The target was a copper amine oxidase-like N-terminal domain-containing protein from Bacillaceae.

Target sequence: MKKSLTFMFVLMLSLSSLSVPDAQAKPANERILKLTVNSHIYYVDDVKYDFGANEKVVPLIKNGSVYVPARTIPNWFGTPNSYKSGQFRIVAKDRTTIFDTHKKKIYINGRQFTTLESFVFEGKLYLPIGRVADAVEQPLVRNGNSITIGQMR

Starting minibinder sequence: SYLSPEERARLLAEMEAILSAYKGKLSAEQYAEAKRIAKDIVEMARLSEMSADERKRFDDAKEDFLMVIDFLANQ

Co-folded model of the target and the binder:
């Protein structure tokens, strides 16, 4: 039973990886993420995206922090989803950032960086985008409901 | 449709089998909601053709389903 579940999980991730031609390729460390609280639409380098087929899935404010679906992050970086056993991983050059939803911690190169709170809404796992931006060292500018993350010119 | 009725039935059975392995770690409400989500995801593949964006939404939804179940089962 568990071997079958592991096989199916790995197969689904493999299909997602086949859809992304280069998991570590980053032609520039300058991808700009633009999103709006309560809006189903977001942008990466001015290319329009949505949070999926369920239009109720939008960025939310909880306790003064903006939360987004976790999948927003690999889409922002243009990398495959690395989720496994509660951990979401971003690898860039000499930085490995782990978002551990079971232990509720963010690690950078094996050291605890900060805490991580998350929740489920409308079938999606949500992460605090401000802490995510801090952990991957990308500047964040907030103007009301509008959020812009990345190296701006 | 992007998947035939038979292919959709097999996908739903696979998703429900995965969900069933977590039944003891989920509340009855969480389990019922996960079953509804699985059905909704499978129904996305009823479209006669999927654009690249629609295919990505479908593939992403399947992965998100697994992430959510794993998260809820480990609280």
């Amino acid at each position: 039973m568990k071997k079958s579940l592991t096989f199916m999980f790995v197969l689904m991730l493999s299909l997602s990886s086949l859809s992304v031609p280069d998991a570590q390729a980053k032609p520039a460390n300058e991808r700009i993420l633009k999103l709006t609280v309560n809006s189903h639409i977001y942008y990466v380098d001015d290319v329009k995206y949505d949070f999926g087929a369920n239009e109720k899935v939008v960025p939310l404010i909880k306790n003064g922090s903006v939360y987004v679906p976790a999948r927003t992050i690999p889409n922002w970086f243009g990398t495959p989803n690395s989720y496994k056993s509660g951990q979401f991983r971003i690898v860039a050059k000499d930085r490995t950032t782990i978002f551990d939803t079971h232990k509720k911690k963010i690690y950078i190169n094996g050291r605890q960086f900060t805490t991580l709170e998350s929740f489920v809404f409308e079938g999606k796992l949500y992460l605090p985008i401000g802490r995510v931006a801090d952990a991957v060292e990308q500047p964040l500018v907030r103007n009301g409901n509008s959020i812009t993350i990345g190296q701006m010119r | 449709s992007y998947l035939s009725p038979e292919e959709r039935a097999r996908l739903l059975a696979e998703m429900e089998a995965i969900l069933s392995a977590y039944k003891g770690k989920l509340s009855a409400e969480q389990y019922a909601e996960a079953k509804r989500i699985a059905k909704d995801i499978v129904e996305m593949a009823r479209l006669s053709e999927m654009s690249a964006d629609e295919r990505k939404r479908f593939d992403d939804a399947k992965e998100d389903f697994l992430m959510v179940i794993d998260f809820l089962a480990n609280q």

All structures and binding outcomes here were computed predictions, not experimental measurements.

The first design put leucine in place of Ile18, a residue in the binder's first helix that grazed the target's Leu5. Computationally, it bound less favorably than the starting sequence, which remained the template for further swaps. The leucine rested against the target's Phe9, a contact that did not explain the setback.

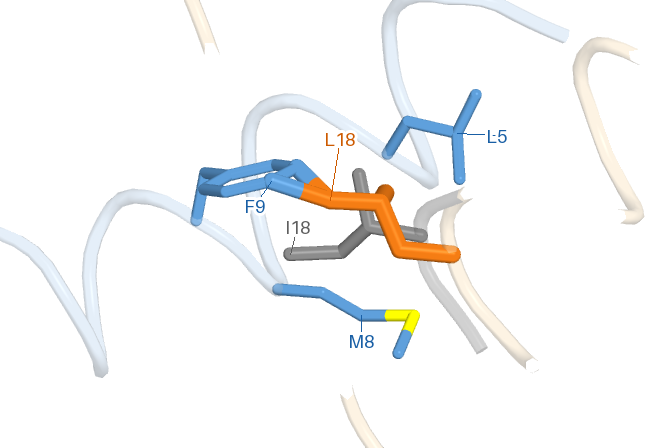
Leucine (orange) in place of the binder's Ile18 (gray), with target residues Leu5, Met8 and Phe9 in blue. Dashes in these pictures mark polar contacts in a single prediction; some don't hold up in repeat predictions, and the text doesn't count them.

Leucine in place of Ile18 returned alongside glycine in place of Ala13, which had no lasting target contact, and leucine in place of Val68, which met the target's Val120 and Lys124 from helix 3. The modeled complex suggested about the same binding, so the template stayed. Leu18 touched the target's Leu5, and Leu68 its Val120 and Gly123. Position 68 seemed to accept another nonpolar side chain, though the swaps may have offset one another.

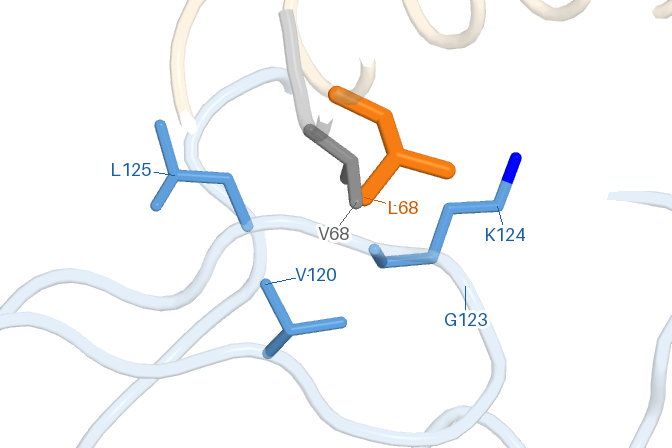
Leucine in place of Val68, with the target's Val120, Gly123, Lys124 and Leu125.

Next came phenylalanine in place of Ile18, glutamate in place of Val68, and glutamine in place of Asn74, which leaned on the target's His102. Relative to the template, predicted binding deteriorated sharply. Phe18 and Gln74 kept their predecessors' contacts, while Glu68 sat against the target's Val120 and Gly123. Burying a charge there was plausibly costly, although no swap was isolated.

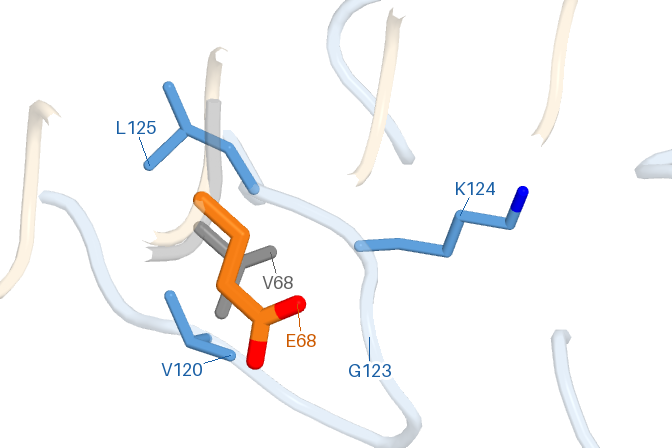
Glutamate in place of Val68, with the target's Val120, Gly123, Lys124 and Leu125.

Isoleucine in place of Lys62 changed a helix 3 residue that lay against the target's Met12. Computationally, this binder bound more favorably, and it became the template. The pose shifted, and Ile62 had no consistent target contact. Removing a charge near a hydrophobic stretch of the target may have helped, but the contacts did not establish that.

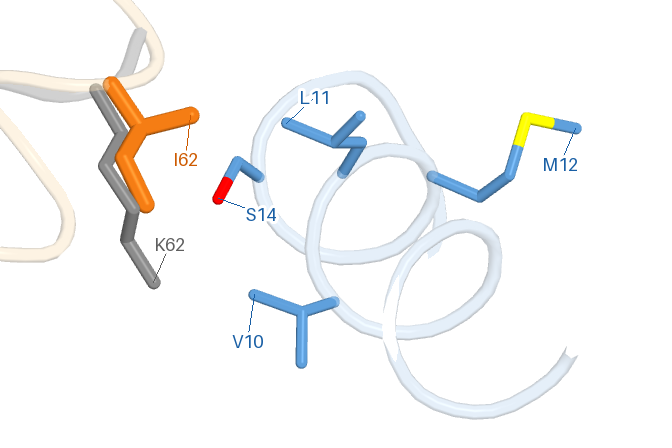
Isoleucine in place of Lys62, with the target's Val10, Leu11, Met12 and Ser14.

Methionine in place of Leu11 altered a helix 1 position with no regular partner on the target. The modeled complex suggested looser binding than the template's. Methionine found no partner either, while the binder's Arg57 and Val68 lost touch with the target's Gly52 and Leu125, respectively, hinting at an indirect effect.

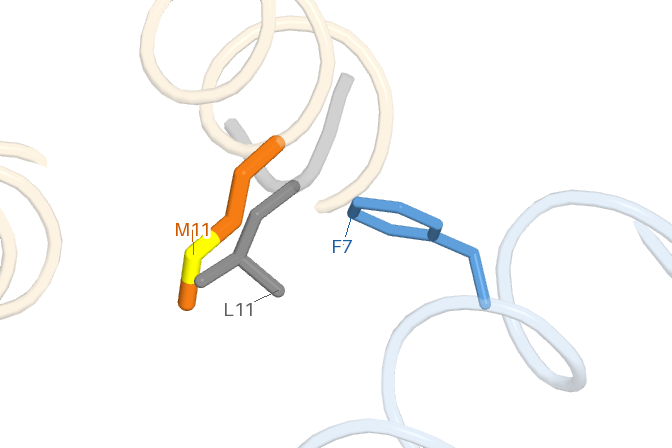
Methionine in place of Leu11, with the target's Phe7.

In helix 2, alanine in place of Ile37 shortened a side chain that brushed the target's Gly123. Predicted binding persisted essentially unchanged, and the template was retained. That light contact disappeared, as did the one between the binder's Val68 and the target's Leu125, so neither seemed essential.

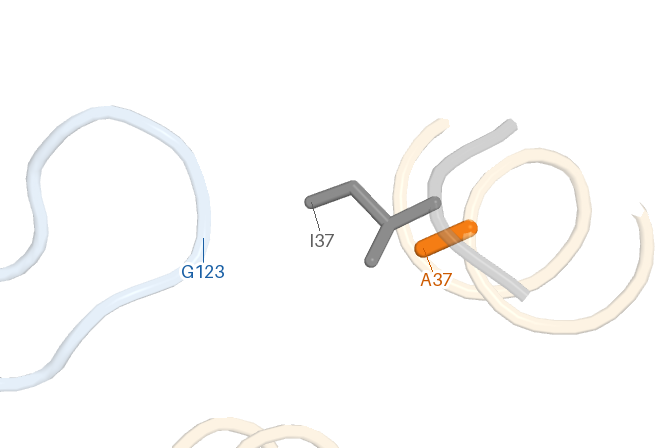
Alanine in place of Ile37, with the target's Gly123.

Glutamate in place of Asp59 lengthened a helix 3 acid that made no sustained target contact. Computationally, the design bound comparably to the template and was not adopted. Glutamate kept the charge and likewise engaged nothing, which probably explained the indifference.

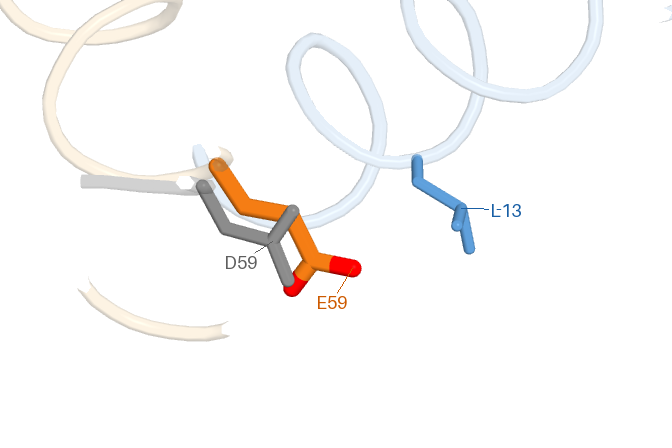
Glutamate in place of Asp59, with the target's Leu13.

Another design combined phenylalanine in place of Met44, histidine in place of Lys56, and glutamine in place of Val68. Met44, in helix 2, had skimmed the target's Ala53, Lys56 had hydrogen-bonded to its Asn75, and Val68 had nestled among its Val120, Lys124 and Leu125. Modeling suggested far looser binding than the template's. No reliable pose emerged, so the cause stayed uncertain, though a polar residue at position 68 was again a suspect.

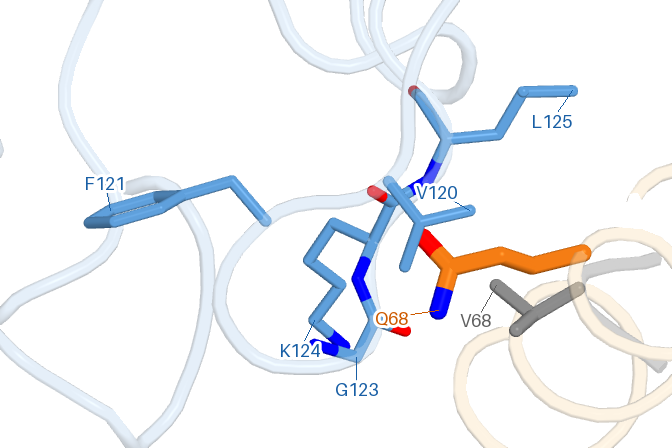
Glutamine in place of Val68, overlaid on the template's pose, with the target's Val120, Lys124 and Leu125.

Lysine in place of Arg10 preserved the positive charge at a helix 1 site without a stable target contact. Predicted binding held about level, leaving the template as it was. In a shifted pose, the binder's Lys10 and Glu14 both reached the target's Phe7, apparently with little net benefit.

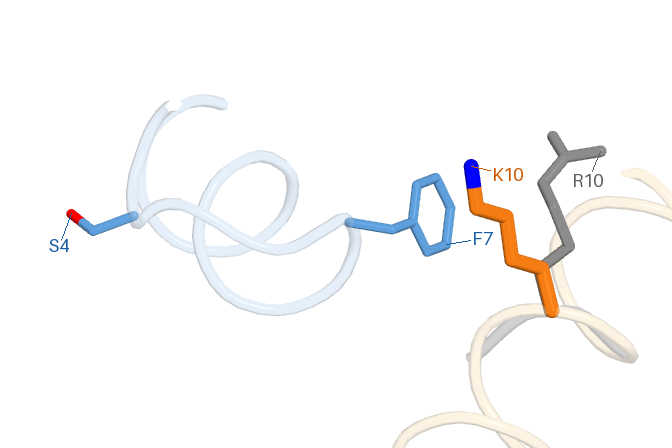
Lysine in place of Arg10, with the target's Ser4 and Phe7.

Tryptophan in place of Tyr31 enlarged a helix 2 aromatic that sat away from the target. Computationally, this binder bound less favorably than the template. Tryptophan also stayed clear, but the pose moved and contacts with the target's Gly52 and Leu125 vanished. The larger ring may have disturbed the binder's own packing.

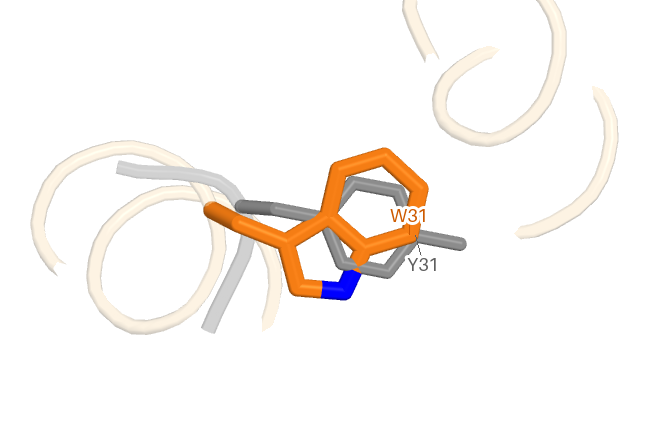
Tryptophan in place of Tyr31, with no target residue near enough to show.

Threonine in place of Glu63 removed a helix 3 acid that formed a salt bridge with the target's Arg71 and a hydrogen bond with its Asn81. The modeled complex suggested much weaker binding than the template's. Threonine made neither bond and only grazed Arg71. Short and neutral, it presumably lacked both the reach and the charge to hold that arginine.

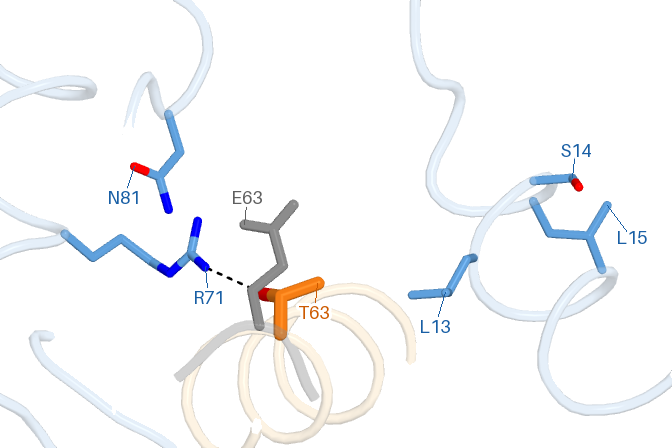
Threonine in place of Glu63, with target residues including Arg71 and Asn81.

Farther along helix 3 came asparagine in place of Asp70, which hydrogen-bonded to the target's Tyr83, His102 and Gly86 backbone. Relative to the template, predicted binding deteriorated. The pose shifted, yet asparagine kept all those partners. A charged carboxylate may simply have accepted stronger hydrogen bonds than the similarly shaped, neutral amide.

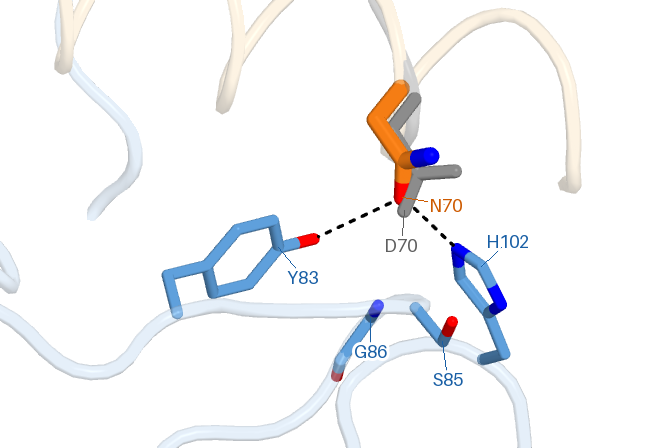
Asparagine in place of Asp70, with the target's Tyr83, Ser85, Gly86 and His102.

Histidine in place of Asp60 changed a helix 3 residue that held the target's Arg71 through a salt bridge and a backbone hydrogen bond. Computationally, it bound unfavorably compared with the template. Histidine still lay against Arg71, but without either bond, and the pose moved. Proximity was apparently a poor substitute for a complementary charge.

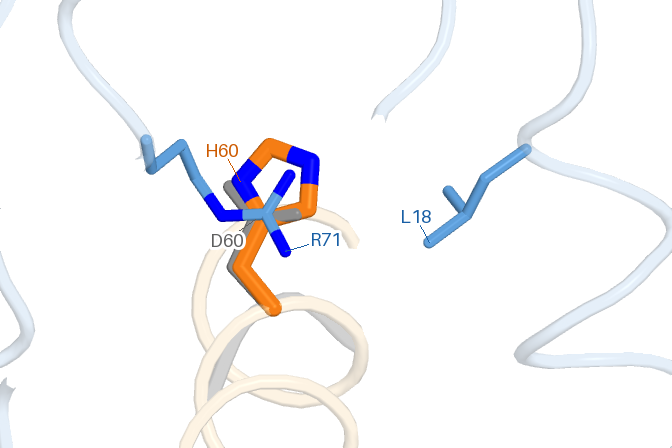
Histidine in place of Asp60, with the target's Leu18 and Arg71.

The next design carried glutamate in place of Asp40 in helix 2, with proline in place of Ala52 and glutamate in place of Asp59 in helix 3. None of the old residues consistently touched the target. The modeled complex suggested tighter binding, and all three swaps joined Ile62 in the template.

Glu40 brushed the target's Asn54 and Ile62 reached its Met8, while Glu63 gave up the hydrogen bond to its Asn81. Since Glu59 alone had changed little, the gain probably involved the other swaps or the combination. Proline might have steadied the beginning of helix 3, but its effect was not isolated.

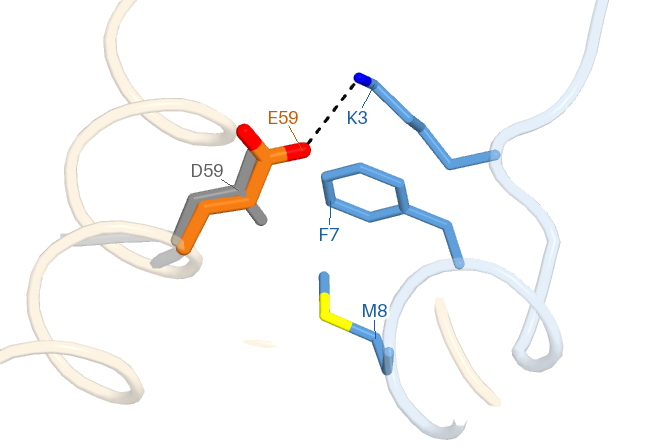
Glutamate in place of Asp59, with the target's Lys3, Phe7 and Met8.

Arginine in place of Met15 came with tryptophan in place of Arg55 and asparagine in place of Arg57. Of the originals, only Arg57 in helix 3 engaged the target, pairing with its Asp50 and resting on its Gly52. Predicted binding fell far below the template's. None of the new residues held a contact, the pose shifted, and the binder's Arg36 lost its salt bridge to the target's Glu122. The broken charge pairs were a plausible cause, though any of the swaps could have contributed.

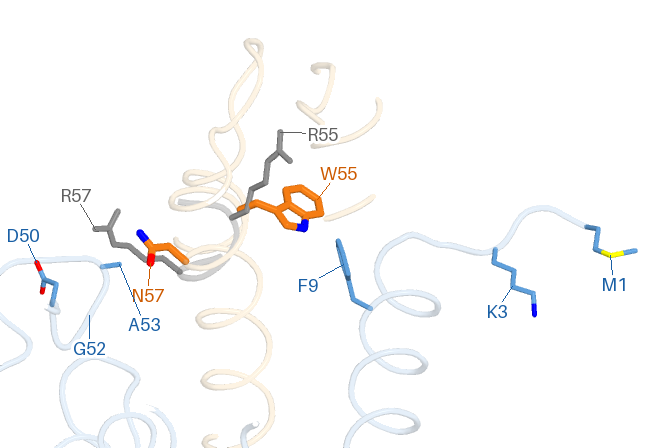
Tryptophan in place of Arg55 and asparagine in place of Arg57, with target residues including Asp50, Gly52 and Ala53.

Leucine in place of Phe58 shrank a helix 3 side chain with no persistent target contact. Computationally, this design bound far less favorably than the template. Leucine made no contact either, but the pose changed, parting the binder's Arg36 and Ile62 from the target's Glu122 and Met8. The phenylalanine may have braced the helices from within.

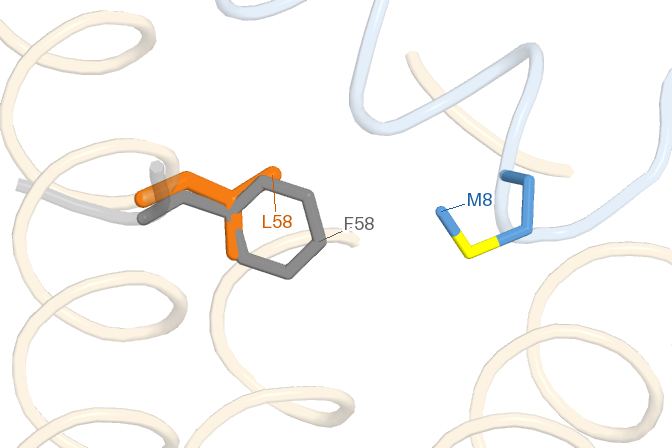
Leucine in place of Phe58, with the target's Met8.

Valine in place of Ile41 was combined with histidine in place of both Phe71 and Asn74. Ile41 had no regular target partner, Asn74 touched the target's His102, and Phe71 sat among its Thr101, Ser118, Phe119, Val120 and Leu125. The modeled complex suggested much looser binding than the template's. His74 gained a hydrogen bond to the target's His102, but His71 no longer reached its Thr101 or Phe119. A smaller, more polar ring probably suited this pocket poorly, though the swaps were not tested separately.

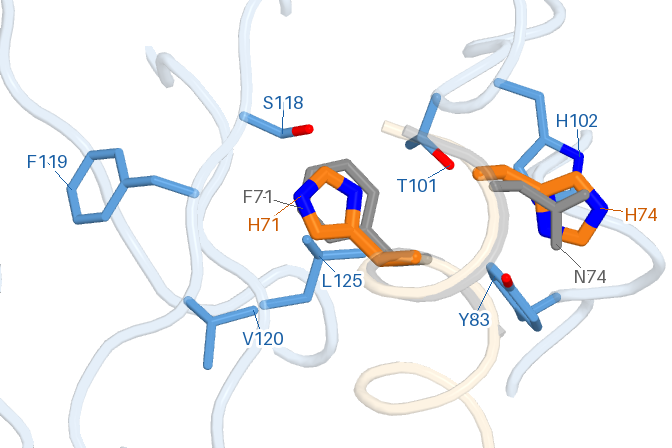
Histidine in place of Phe71 and Asn74, with target residues including Thr101, His102, Phe119 and Val120.

Histidine in place of Arg36 changed the helix 2 residue that formed the salt bridge to the target's Glu122. Relative to the template, predicted binding declined. Histidine made no lasting contact, and the binder's Ile37 slipped off the target's Gly123. The shorter, mostly neutral side chain likely could not stand in for arginine's long, charged arm.

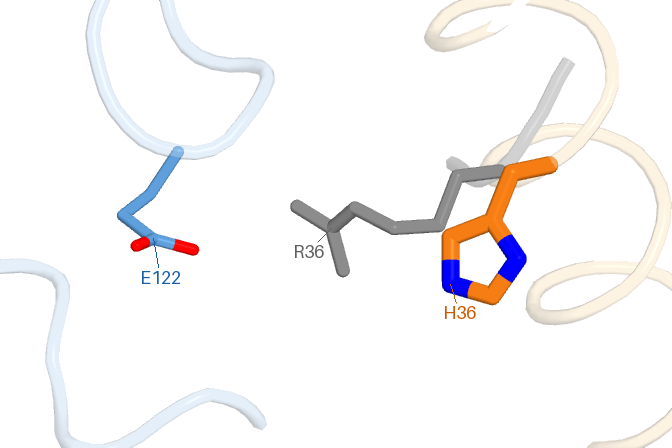
Histidine in place of Arg36, with the target's Glu122.

Isoleucine in place of Leu3 was paired with tryptophan in place of Glu14 and methionine in place of Asp64. Leu3, in a loop, had no settled contact, Glu14 skimmed the target's Phe9, and Asp64 formed salt bridges with its Arg71 and Lys124. Computationally, this binder bound far less favorably than the template. It could not be placed reliably on the target, so the loss of those salt bridges was only a candidate explanation.

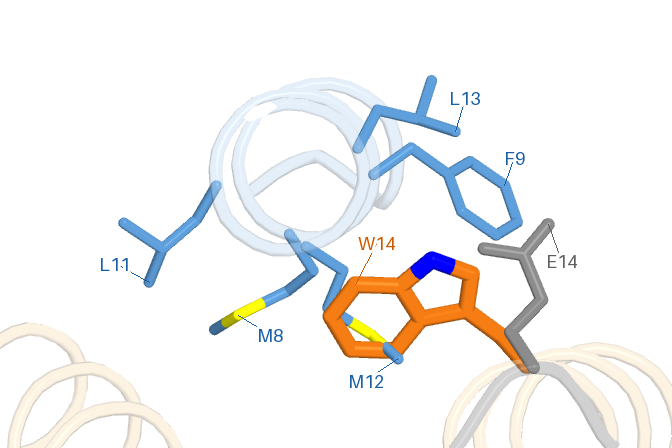
Tryptophan in place of Glu14, overlaid on the template's pose, with target residues including Met8, Phe9 and Met12.

The best design overall, predicted to bind better than the start and with a confidently modeled interface, carried glutamate in place of Asp40, proline in place of Ala52, glutamate in place of Asp59 and isoleucine in place of Lys62.

Final sequence: SYLSPEERARLLAEMEAILSAYKGKLSAEQYAEAKRIAKEIVEMARLSEMSPDERKRFEDAIEDFLMVIDFLANQ

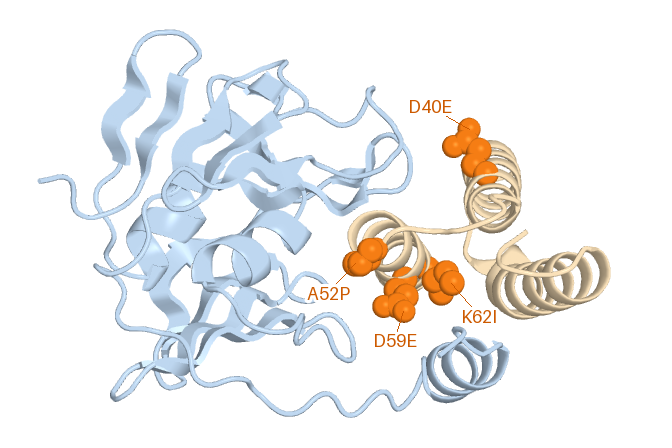
The final complex, with the target in pale blue, the binder in pale orange and side chains changed from the start as orange spheres.

The predictions favored a binder that gripped this target mainly through helix 3. They favored acids at binder positions 60 and 63, and probably 64, around the target's Arg71, and aspartate at 70 facing its Tyr83 and His102. Arginine suited position 36, opposite the target's Glu122, and probably 57, opposite its Asp50. Combined swaps pointed more tentatively to a nonpolar residue at 68 and phenylalanine at 71, covering the target's patch around Val120 and Leu125.

The predicted gains came from outside those anchors: isoleucine at 62, which ended up against the target's Met8 and Met12, and the binder's Glu40, Pro52 and Glu59 as a group. The models argued against neutralizing the paired charges, putting polar groups on the hydrophobic patch, or treating binder residues such as Leu11, Tyr31 and especially Phe58 as free to change just because they did not touch the target.